The surface this nanobody covers, on an aspartyl-tRNA synthetase from Alphaproteobacteria, combines an exposed strand bearing aromatic and basic side chains with neighbouring loops rich in acidic ones. The nanobody meets it with all three CDR loops and some framework. Nothing here was measured in a lab: every structure and binding effect is a computational prediction.

Target: MAIRHLAAAAVSLALAGAACAAESRGPVTNLPLPRYVSMKAATGNVRRGPSLTHKIDWVFKRRGMPLEITAEYGHWRRVQDRDGAGGWVHYALLSGVRTVLVEEDMLTVHARPDTRAPVTAAFELGVVARLGECETEWCEISAGGYSGWAPKKKLWGVAPDELRE

Starting nanobody: QVQLVESGGGSVQPGESLRLSCQASGRISRFMVMAWYRQAPGKQRELVARITNSDFEIYGDSAWGRFTISRDNTRNTVYLQMTSLNVEDTAVYYCNGSIYDPELRKNINNYWGRGTQVTVSS

Here is the predicted structure of the unmutated complex.
């Protein structure tokens, strides 16, 4: 009877492998997971689970802050901030408008995606900027009426291989 | 080496207010994130509030609505304004500053103050 138990375990592992493939897209929206979004609301409750009855662990405060969605369930999205703080929020608190955090103080941005191109601005550490076009290594960002191209590795809120037109 | 020194702790009665201050020996604008943590006797250290250079604020459930974090880069100081204090707020409160490494995508070089005691009792 040991052989039959071992065969049942192997079948279970194969089904688990198929479930891992589904992790690349959200089961509710069919959009990529993980993916970046931003805070639409000025404040938002962040809960342990995907319903109003779950404990609030955090309250997030700042319109436009970039967040990463890592899971979906009904009207709820599991998010985390740059530092890994997060939980479940109602989807109405989130926007598909893309923003990034500047991760280098006085980050120079350029007229073209090239370090030799003219500098158009310098952004302070922690600035929240609107995300524009992205190439392989560079994204265009804008804040405070200034814009320019910055290396992706100096930004939080955009995937390393993400392209945007 | 940046040092963080907390002050403003003390003993108060339930319902009263305190303002904690965290003075840095260097520029706090270099920290991506500044935070207040607390640790009550026999409990794990927990995040009370966090603030970024862009004023993104995160509050723990017990702090929301009663506590306000703020920062003053010109004075190199982070504050925690605490109101409506209750007995469960009794703890040592710690200031924390974090530098983010974008290549590792992680906070590094965490700096901690020594803590300031807050005691709420009738």
């Amino acid at each position: 009877m040991a052989i039959r138990h071992l065969a049942a375990a192997a079948v279970s592992l194969a089904l688990a492998g198929a479930a891992c493939a589904a992790e690349s897209r959200g089961p509710v929206t069919n959009l990529p997971l993980p993916r970046y979004v931003s805070m639409k609301a000025a404040t938002g409750n962040v809960r342990r689970g995907p319903s109003l009855t779950h404990k609030i662990d955090w309250v997030f405060k700042r319109r436009g802050m970039p967040l990463e969605i890592t899971a979906e369930y009904g009207h709820w999205r599991r998010v985390q901030d740059r530092d890994g703080a997060g939980g479940w929020v109602h989807y109405a608190l989130l926007s598909g408008v893309r923003t990034v955090l500047v991760e280098e103080d006085m980050l120079t941005v350029h007229a073209r995606p090239d370090t030799r191109a003219p500098v158009t601005a310098a952004f302070e550490l922690g600035v929240v900027a609107r995300l524009g076009e992205c190439e392989t290594e560079w994204c265009e960002i804008s804040a405070g009426g200034y814009s320019g191209w910055a290396p992706k590795k100096k930004l939080w809120g955009v995937a390393p291989d993400e392209l945007r037109e | 080496q940046v040092q963080l020194v907390e002050s403003g702790g003390g003993s108060v009665q339930p319902g009263e207010s305190l303002r904690l201050s965290c003075q840095a020996s260097g520029r706090i604008s270099r920290f991506m994130v500044m935070a207040w943590y607390r640790q009550a006797p026999g409990k794990q250290r927990e995040l009370v509030a966090r603030i970024t250079n862009s004023d993104f604020e995160i509050y723990g459930d017990s702090a929301w609505g009663r506590f306000t974090i703020s920062r003053d880069n010109t004075r190199n100081t982070v504050y925690l304004q605490m109101t409506s204090l209750n007995v469960e707020d009794t703890a040592v409160y710690y200031c924390n500053g974090s530098i983010y490494d974008p290549e590792l995508r992680k906070n590094i070089n965490n700096y901690w103050g020594r803590g300031t005691q807050v005691t709420v009792s009738s």

Numbering runs sequentially along each chain, with no antibody scheme. Each mutant is compared with the parent, the best design so far, and its substitutions carry forward only if it beats that parent.

## R30Y/F56L

The binder's Arg30, in CDR1, grazes target Leu125, while its Phe56, in CDR2, lies against target Phe60, Lys61, Arg62, Met65 and Asp81. The pair is predicted to roughly match the parent, which stays. Tyr30 rests on Leu125 and Leu56 meets target Trp58, Val59, Phe60 and Ala85, but in a different pose, so the tie doesn't show that these side chains are interchangeable.

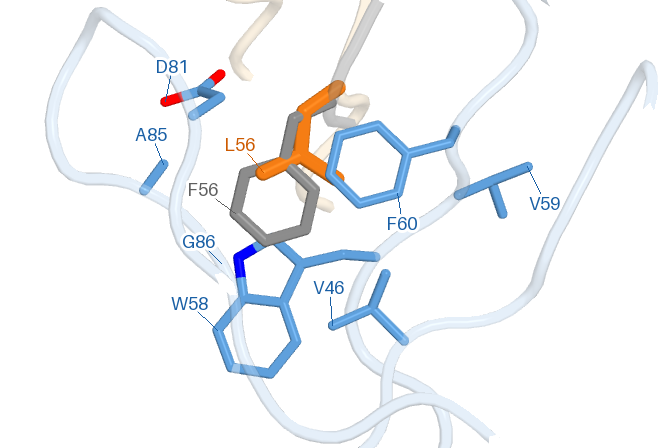
F56L near target Trp58, Val59, Phe60 and Ala85, with the old binder laid onto the new pose (old side chain gray, new orange, target residues blue). In every panel, a dashed line is a polar contact in that particular model; the discussion ignores those that don't recur across predictions.

## Y100H/R105M

In CDR3, Tyr100 leans on target Arg82 and hydrogen-bonds to Glu103, and Arg105 brushes target Leu155 and Trp156. Following these substitutions, the modelled complex is far less stable. No reliable pose emerges, though the shorter histidine may fall short of Glu103.

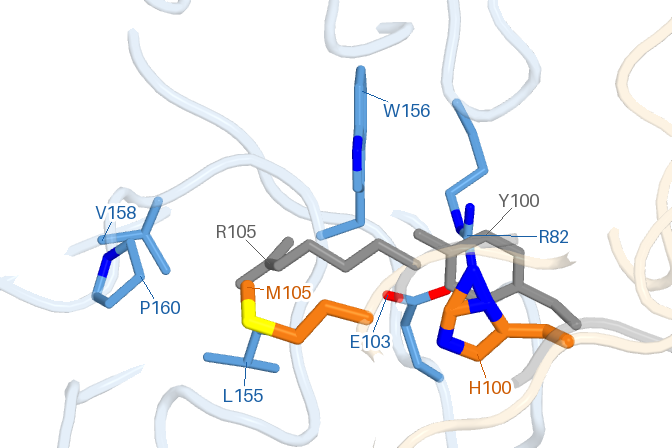
Y100H/R105M with target Arg82, Glu103, Leu155 and Trp156.

## S54G/Y59N

CDR2's Ser54 hydrogen-bonds through its backbone to target Arg62 and also bonds to the backbone of target Gly126. The binder's Tyr59 pairs backbone to backbone with target Val59. With S54G/Y59N, the binder is expected to hold more loosely. Its placement is uncertain; glycine removes a hydroxyl and adds flexibility, while asparagine suits a strand less well, so either could contribute.

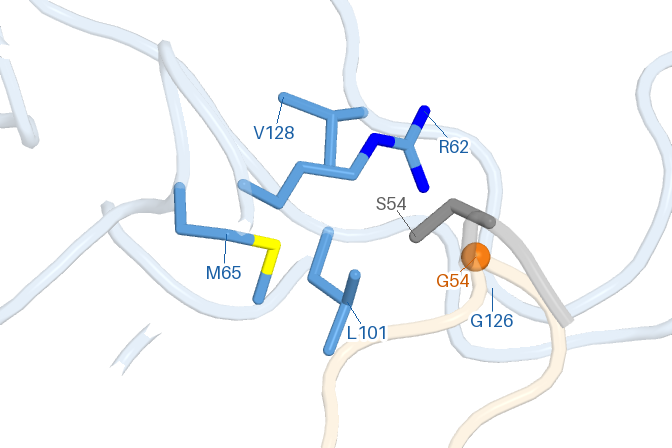
S54G beside target Arg62 and Gly126.

## V33F/R105F

The binder's Val33, in CDR1, only skims target Arg82 and Asp83, as its Arg105 does target Leu155 and Trp156. This mutant is a much looser predicted binder than the parent. It finds no dependable pose, and such faint original contacts don't explain why.

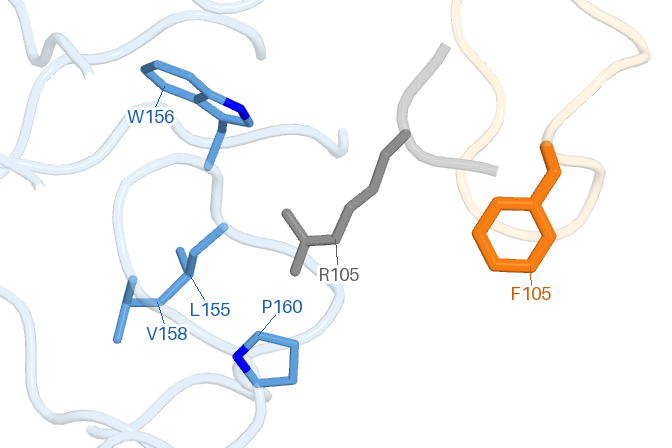
R105F laid onto the parent's pose, near target Leu155 and Trp156.

## R50L/N53D

In CDR2, Arg50 forms salt bridges with target Asp81 and Asp83, and Asn53 hydrogen-bonds to the backbone of target Leu125. Computed binding is far weaker, with no convincing pose. Removing a positive charge and adding a negative one probably suits this acidic patch poorly.

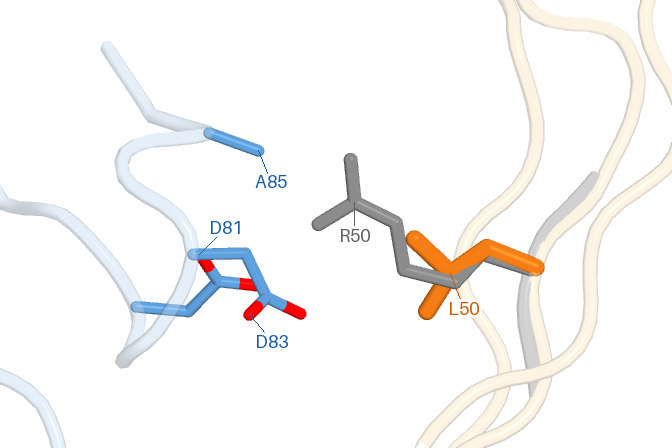
R50L laid onto the parent's pose, by target Asp81, Asp83 and Ala85.

## F56I/Y100R

The binder's Phe56 spans target Phe60, Lys61, Arg62, Met65 and Asp81, and its Tyr100 touches target Arg82 and Glu103. The modelled mutant looks like a far better binder and becomes the parent.

Ile56 keeps only Arg62 and Met65. Arg100 forms a salt bridge with Glu103, which plausibly outweighs lying against the like-charged Arg82. CDR1 also engages differently: Arg30 pairs with target Asp105, and Phe31 settles on Asp105 and Leu125. Meanwhile, the binder's Met32 leaves Arg82 and Leu125, and its Asn53 loses the bond to Leu125. Neither substitution can take the credit alone.

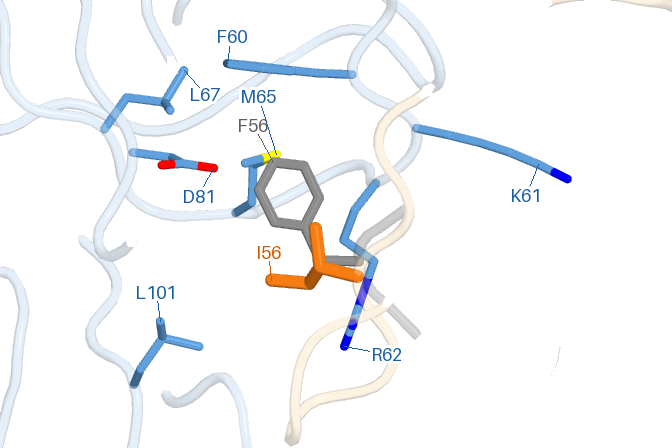
F56I among target Phe60, Arg62, Met65 and Asp81.

## S54E/Y59W

The binder's Ser54 bonds to target Arg62 and sits against Gly126, while its Tyr59 holds the backbone of target Val59. The mutant is predicted to underperform the parent badly. No trustworthy pose results; both replacements are larger, and glutamate may not fit so near Gly126.

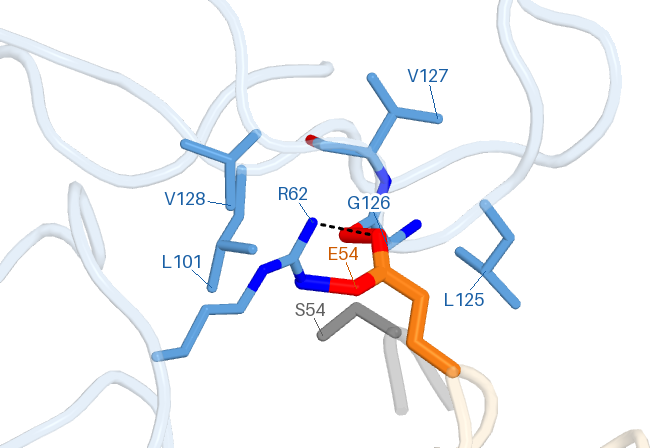
S54E with target Arg62, Leu101 and Gly126.

## R30S/S54Y

The binder's Arg30 now bridges to target Asp105, and its Ser54 lies between target Arg62 and Gly126. Following R30S/S54Y, the computed complex is much less stable.

Ser30 merely grazes target Leu125, and Tyr54 trades serine's contacts for target Leu101. The binder's Arg100 gains a bond to the backbone of target Arg82, but its Phe31 leaves Asp105 and Leu125, and its Glu57 no longer rests against target Lys61. The lost salt bridge and the bulky ring could each unseat CDR1.

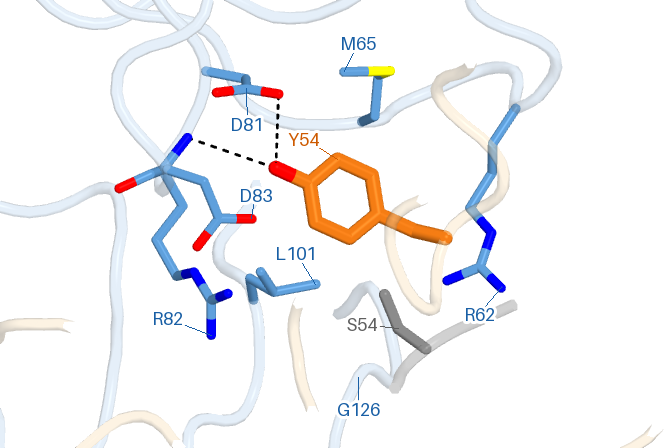
S54Y near target Arg62, Leu101 and Gly126.

## E57S/I58F

CDR2's Glu57 holds target Lys61 by both a backbone hydrogen bond and a salt bridge, and its Ile58 nestles against target Trp58 and Phe60. With both replaced, the binder is predicted to bind far more loosely and cannot be placed reliably. Serine gives up the charge pair, and phenylalanine may crowd the two target rings.

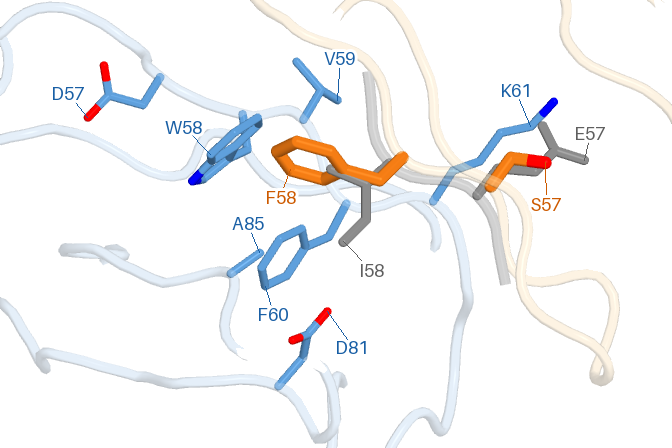
E57S/I58F laid onto the parent's pose, along target Trp58, Phe60 and Lys61.

## I56Y/Y59F

The binder's Ile56 touches target Arg62 and Met65, and its Tyr59 contacts target Val59 through the backbone. This mutant is a tighter predicted binder and takes over as parent.

Tyr56 keeps both contacts, reaches target Phe60 and hydrogen-bonds to target Asp81, while Phe59 preserves the backbone pairing. The binder's Arg50 lets go of target Asp83, and its Trp64 of target Lys61. A ring with a polar tip seems well suited to this partly greasy, partly charged site, although Phe59 may share the credit.

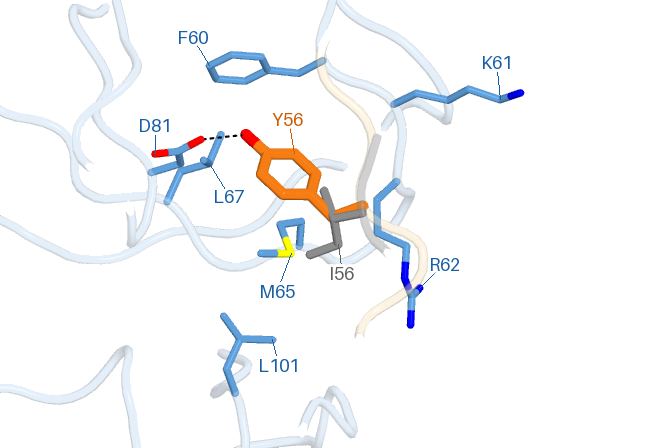
I56Y among target Phe60, Arg62, Met65 and Asp81.

## S54P/R105L

In this parent, Ser54 hydrogen-bonds to target Arg62 and Gly126, and Arg105 to the backbone of target Leu155. The calculation gives far weaker binding and no settled pose. Proline lacks a hydroxyl and constrains the loop, and leucine's side chain cannot hydrogen-bond, so both are plausible causes.

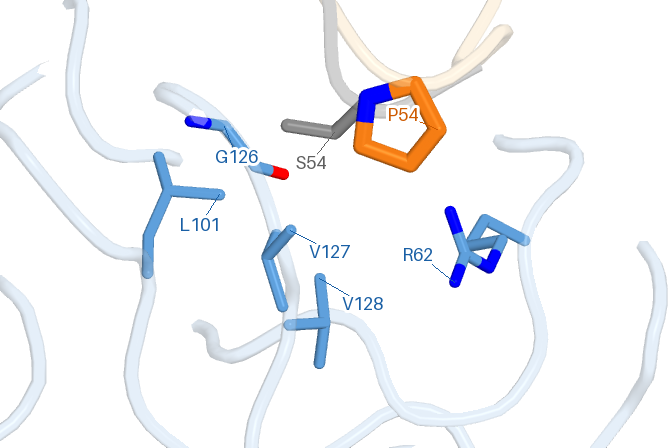
S54P next to target Arg62 and Gly126.

## S54T/E57R

The binder's Ser54 links target Arg62 and Gly126, and its Glu57 pairs with target Lys61. The mutant looks much worse in the prediction, with its position unresolved. Arginine would put like charges together at Lys61, which leaves open whether threonine alone is tolerated.

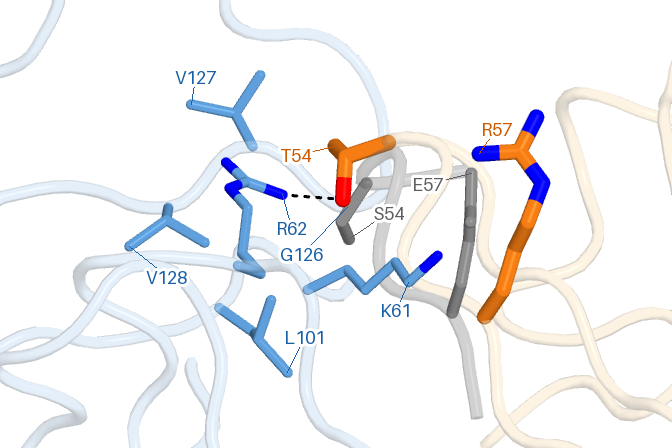
S54T/E57R with target Lys61, Arg62 and Gly126.

## F31D/S54L

The binder's Phe31 covers target Asp105 and Leu125, and its Ser54 bonds to target Arg62 and Gly126. The mutant is computed to fall far behind the parent.

Asp31 makes no lasting contact, perhaps repelled by Asp105. Leu54 touches target Arg82, Leu101, Leu125 and Gly126, and the binder's Asn53 and Arg105 find new partners. However, its Glu57 loses the backbone bond to target Lys61, and its Tyr56 leaves target Asp81. The added contacts apparently cannot repay a disturbed CDR2.

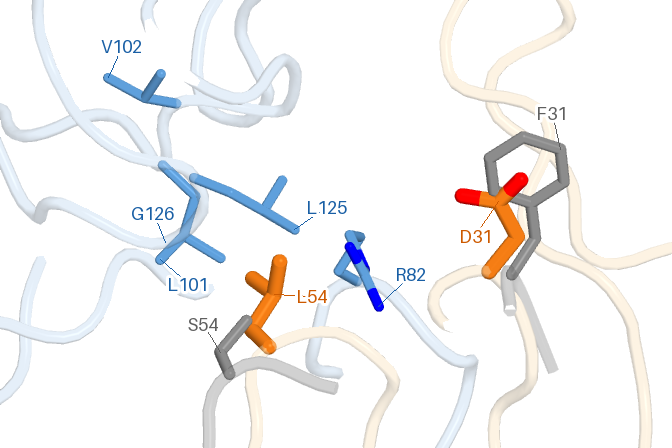
F31D/S54L near target Arg82, Leu101, Leu125 and Gly126, with the old binder laid onto the new pose.

## D55Y/F59M

CDR2's Asp55 lightly touches target Lys61 and Arg62, and its Phe59 pairs with the backbone of target Val59. Following D55Y/F59M, the predicted complex is far less stable. No credible pose appears, and the contacts say little, though aspartate's charge may complement those basic neighbours.

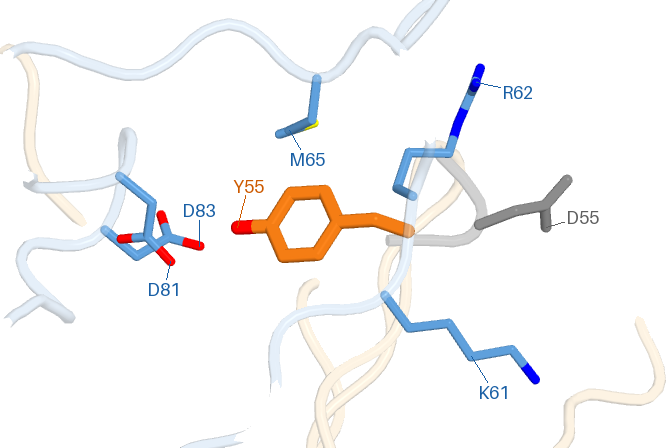
D55Y laid onto the parent's pose, by target Lys61 and Arg62.

## T52I/N53I

In CDR2, Thr52 skims target Arg82 and Asp83, and Asn53 rests on target Leu125. With two isoleucines here, the binder is expected to hold much more loosely.

Ile52 meets Arg82, Ile53 stays on Leu125, and the binder's Met32 gains target Arg82, Leu101 and Leu125. But its Arg30 and Phe31 lose their hold on target Asp105 and Leu125, suggesting that the extra hydrophobic bulk displaces more useful CDR1 contacts.

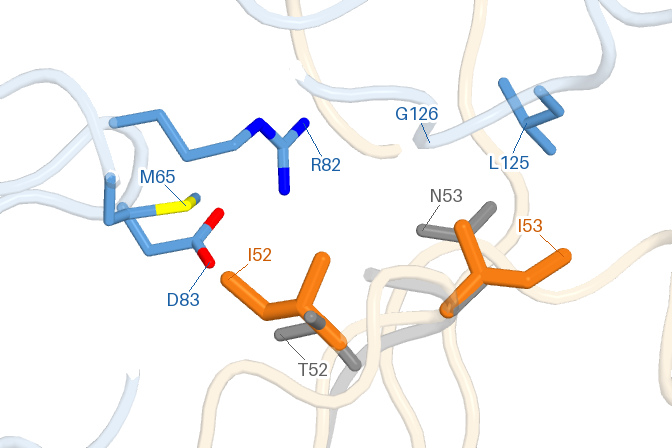
T52I/N53I beside target Arg82, Asp83 and Leu125.

## R50K/Y56R

Both binder residues engage target Asp81: Arg50 by a salt bridge, and Tyr56 by a hydrogen bond as it lies against Phe60, Arg62 and Met65. The mutant is a far looser predicted binder, without a well-defined pose. Lysine may not reproduce arginine's geometry, and Arg56 would bring positive charge close to target Arg62.

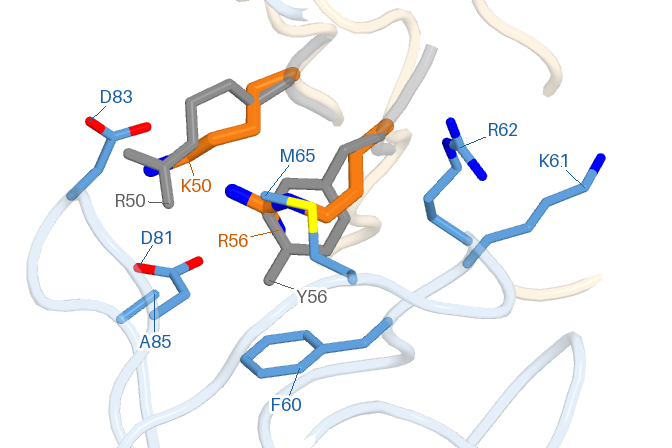
R50K/Y56R laid onto the parent's pose, with target Phe60, Arg62, Met65 and Asp81.

## F31Y/I58L

The binder's Phe31 lies on target Asp105 and Leu125, and its Ile58 on target Trp58 and Phe60. Computed binding is much weaker.

Both replacements keep those partners, Tyr31 adds a hydrogen bond to Asp105, and the binder's Asn53 gains one to target Arg82. Yet its Ser54 loses the bond to target Gly126, and its Tyr56 loses both Phe60 and the bond to target Asp81. Even conservative substitutions seem able to nudge CDR2 out of place.

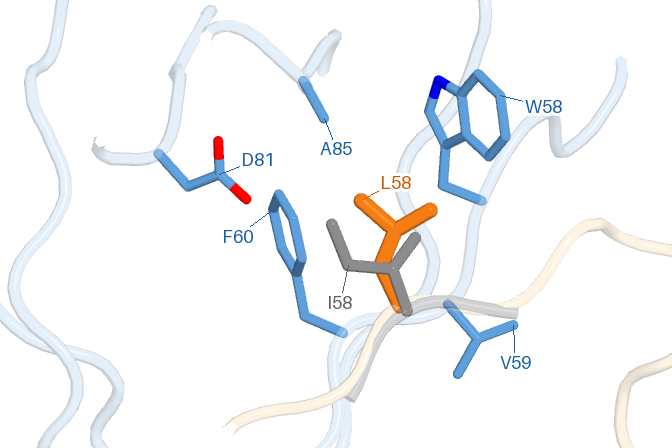
I58L against target Trp58 and Phe60.

## What this target wants

The best design is the I56Y/Y59F mutant, which differs from the start by F56Y/Y59F/Y100R. It is predicted to bind far better than the starting nanobody, with moderate confidence in the modelled interface.

Final nanobody: QVQLVESGGGSVQPGESLRLSCQASGRISRFMVMAWYRQAPGKQRELVARITNSDYEIFGDSAWGRFTISRDNTRNTVYLQMTSLNVEDTAVYYCNGSIRDPELRKNINNYWGRGTQVTVSS

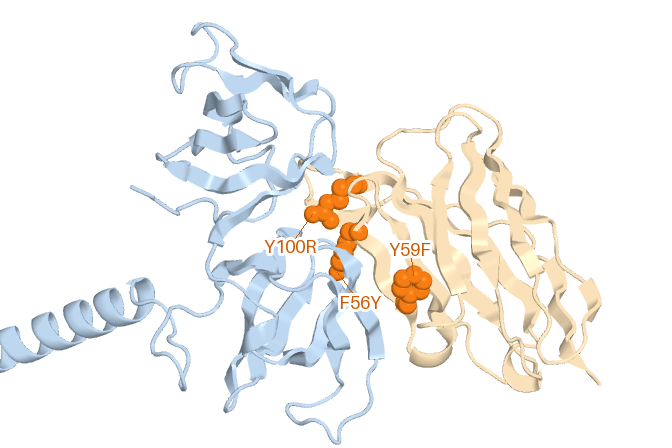
The final complex, with the target pale blue, the binder pale orange and the side chains that differ from the start as orange spheres.

Substitutions always came in pairs, so single-position preferences are inferences. The predictions favor a CDR2 that pairs its backbone with target Val59 and Lys61. Along it, they favor Phe59, Ile58 against target Trp58 and Phe60, an acidic Glu57 for Lys61, and Tyr56 lying on target Phe60, Arg62 and Met65 while bonding to Asp81. They also favor the small, polar Ser54 beside target Gly126: every mutant that replaced it fared worse.

Around this core, the predictions favor arginines facing the target's acids: binder Arg50 for Asp81, Arg100 for Asp83 and Glu103, and Arg30 for Asp105 and Glu124. The binder's Phe31 covers target Leu125, and its Arg105 bonds to the backbone of target Leu155. They disfavor negative charge near the acidic loops, positive charge opposite target Lys61 and Arg62, added bulk at binder positions 52 to 54, and new contacts that cost CDR1 or CDR2 its existing hold.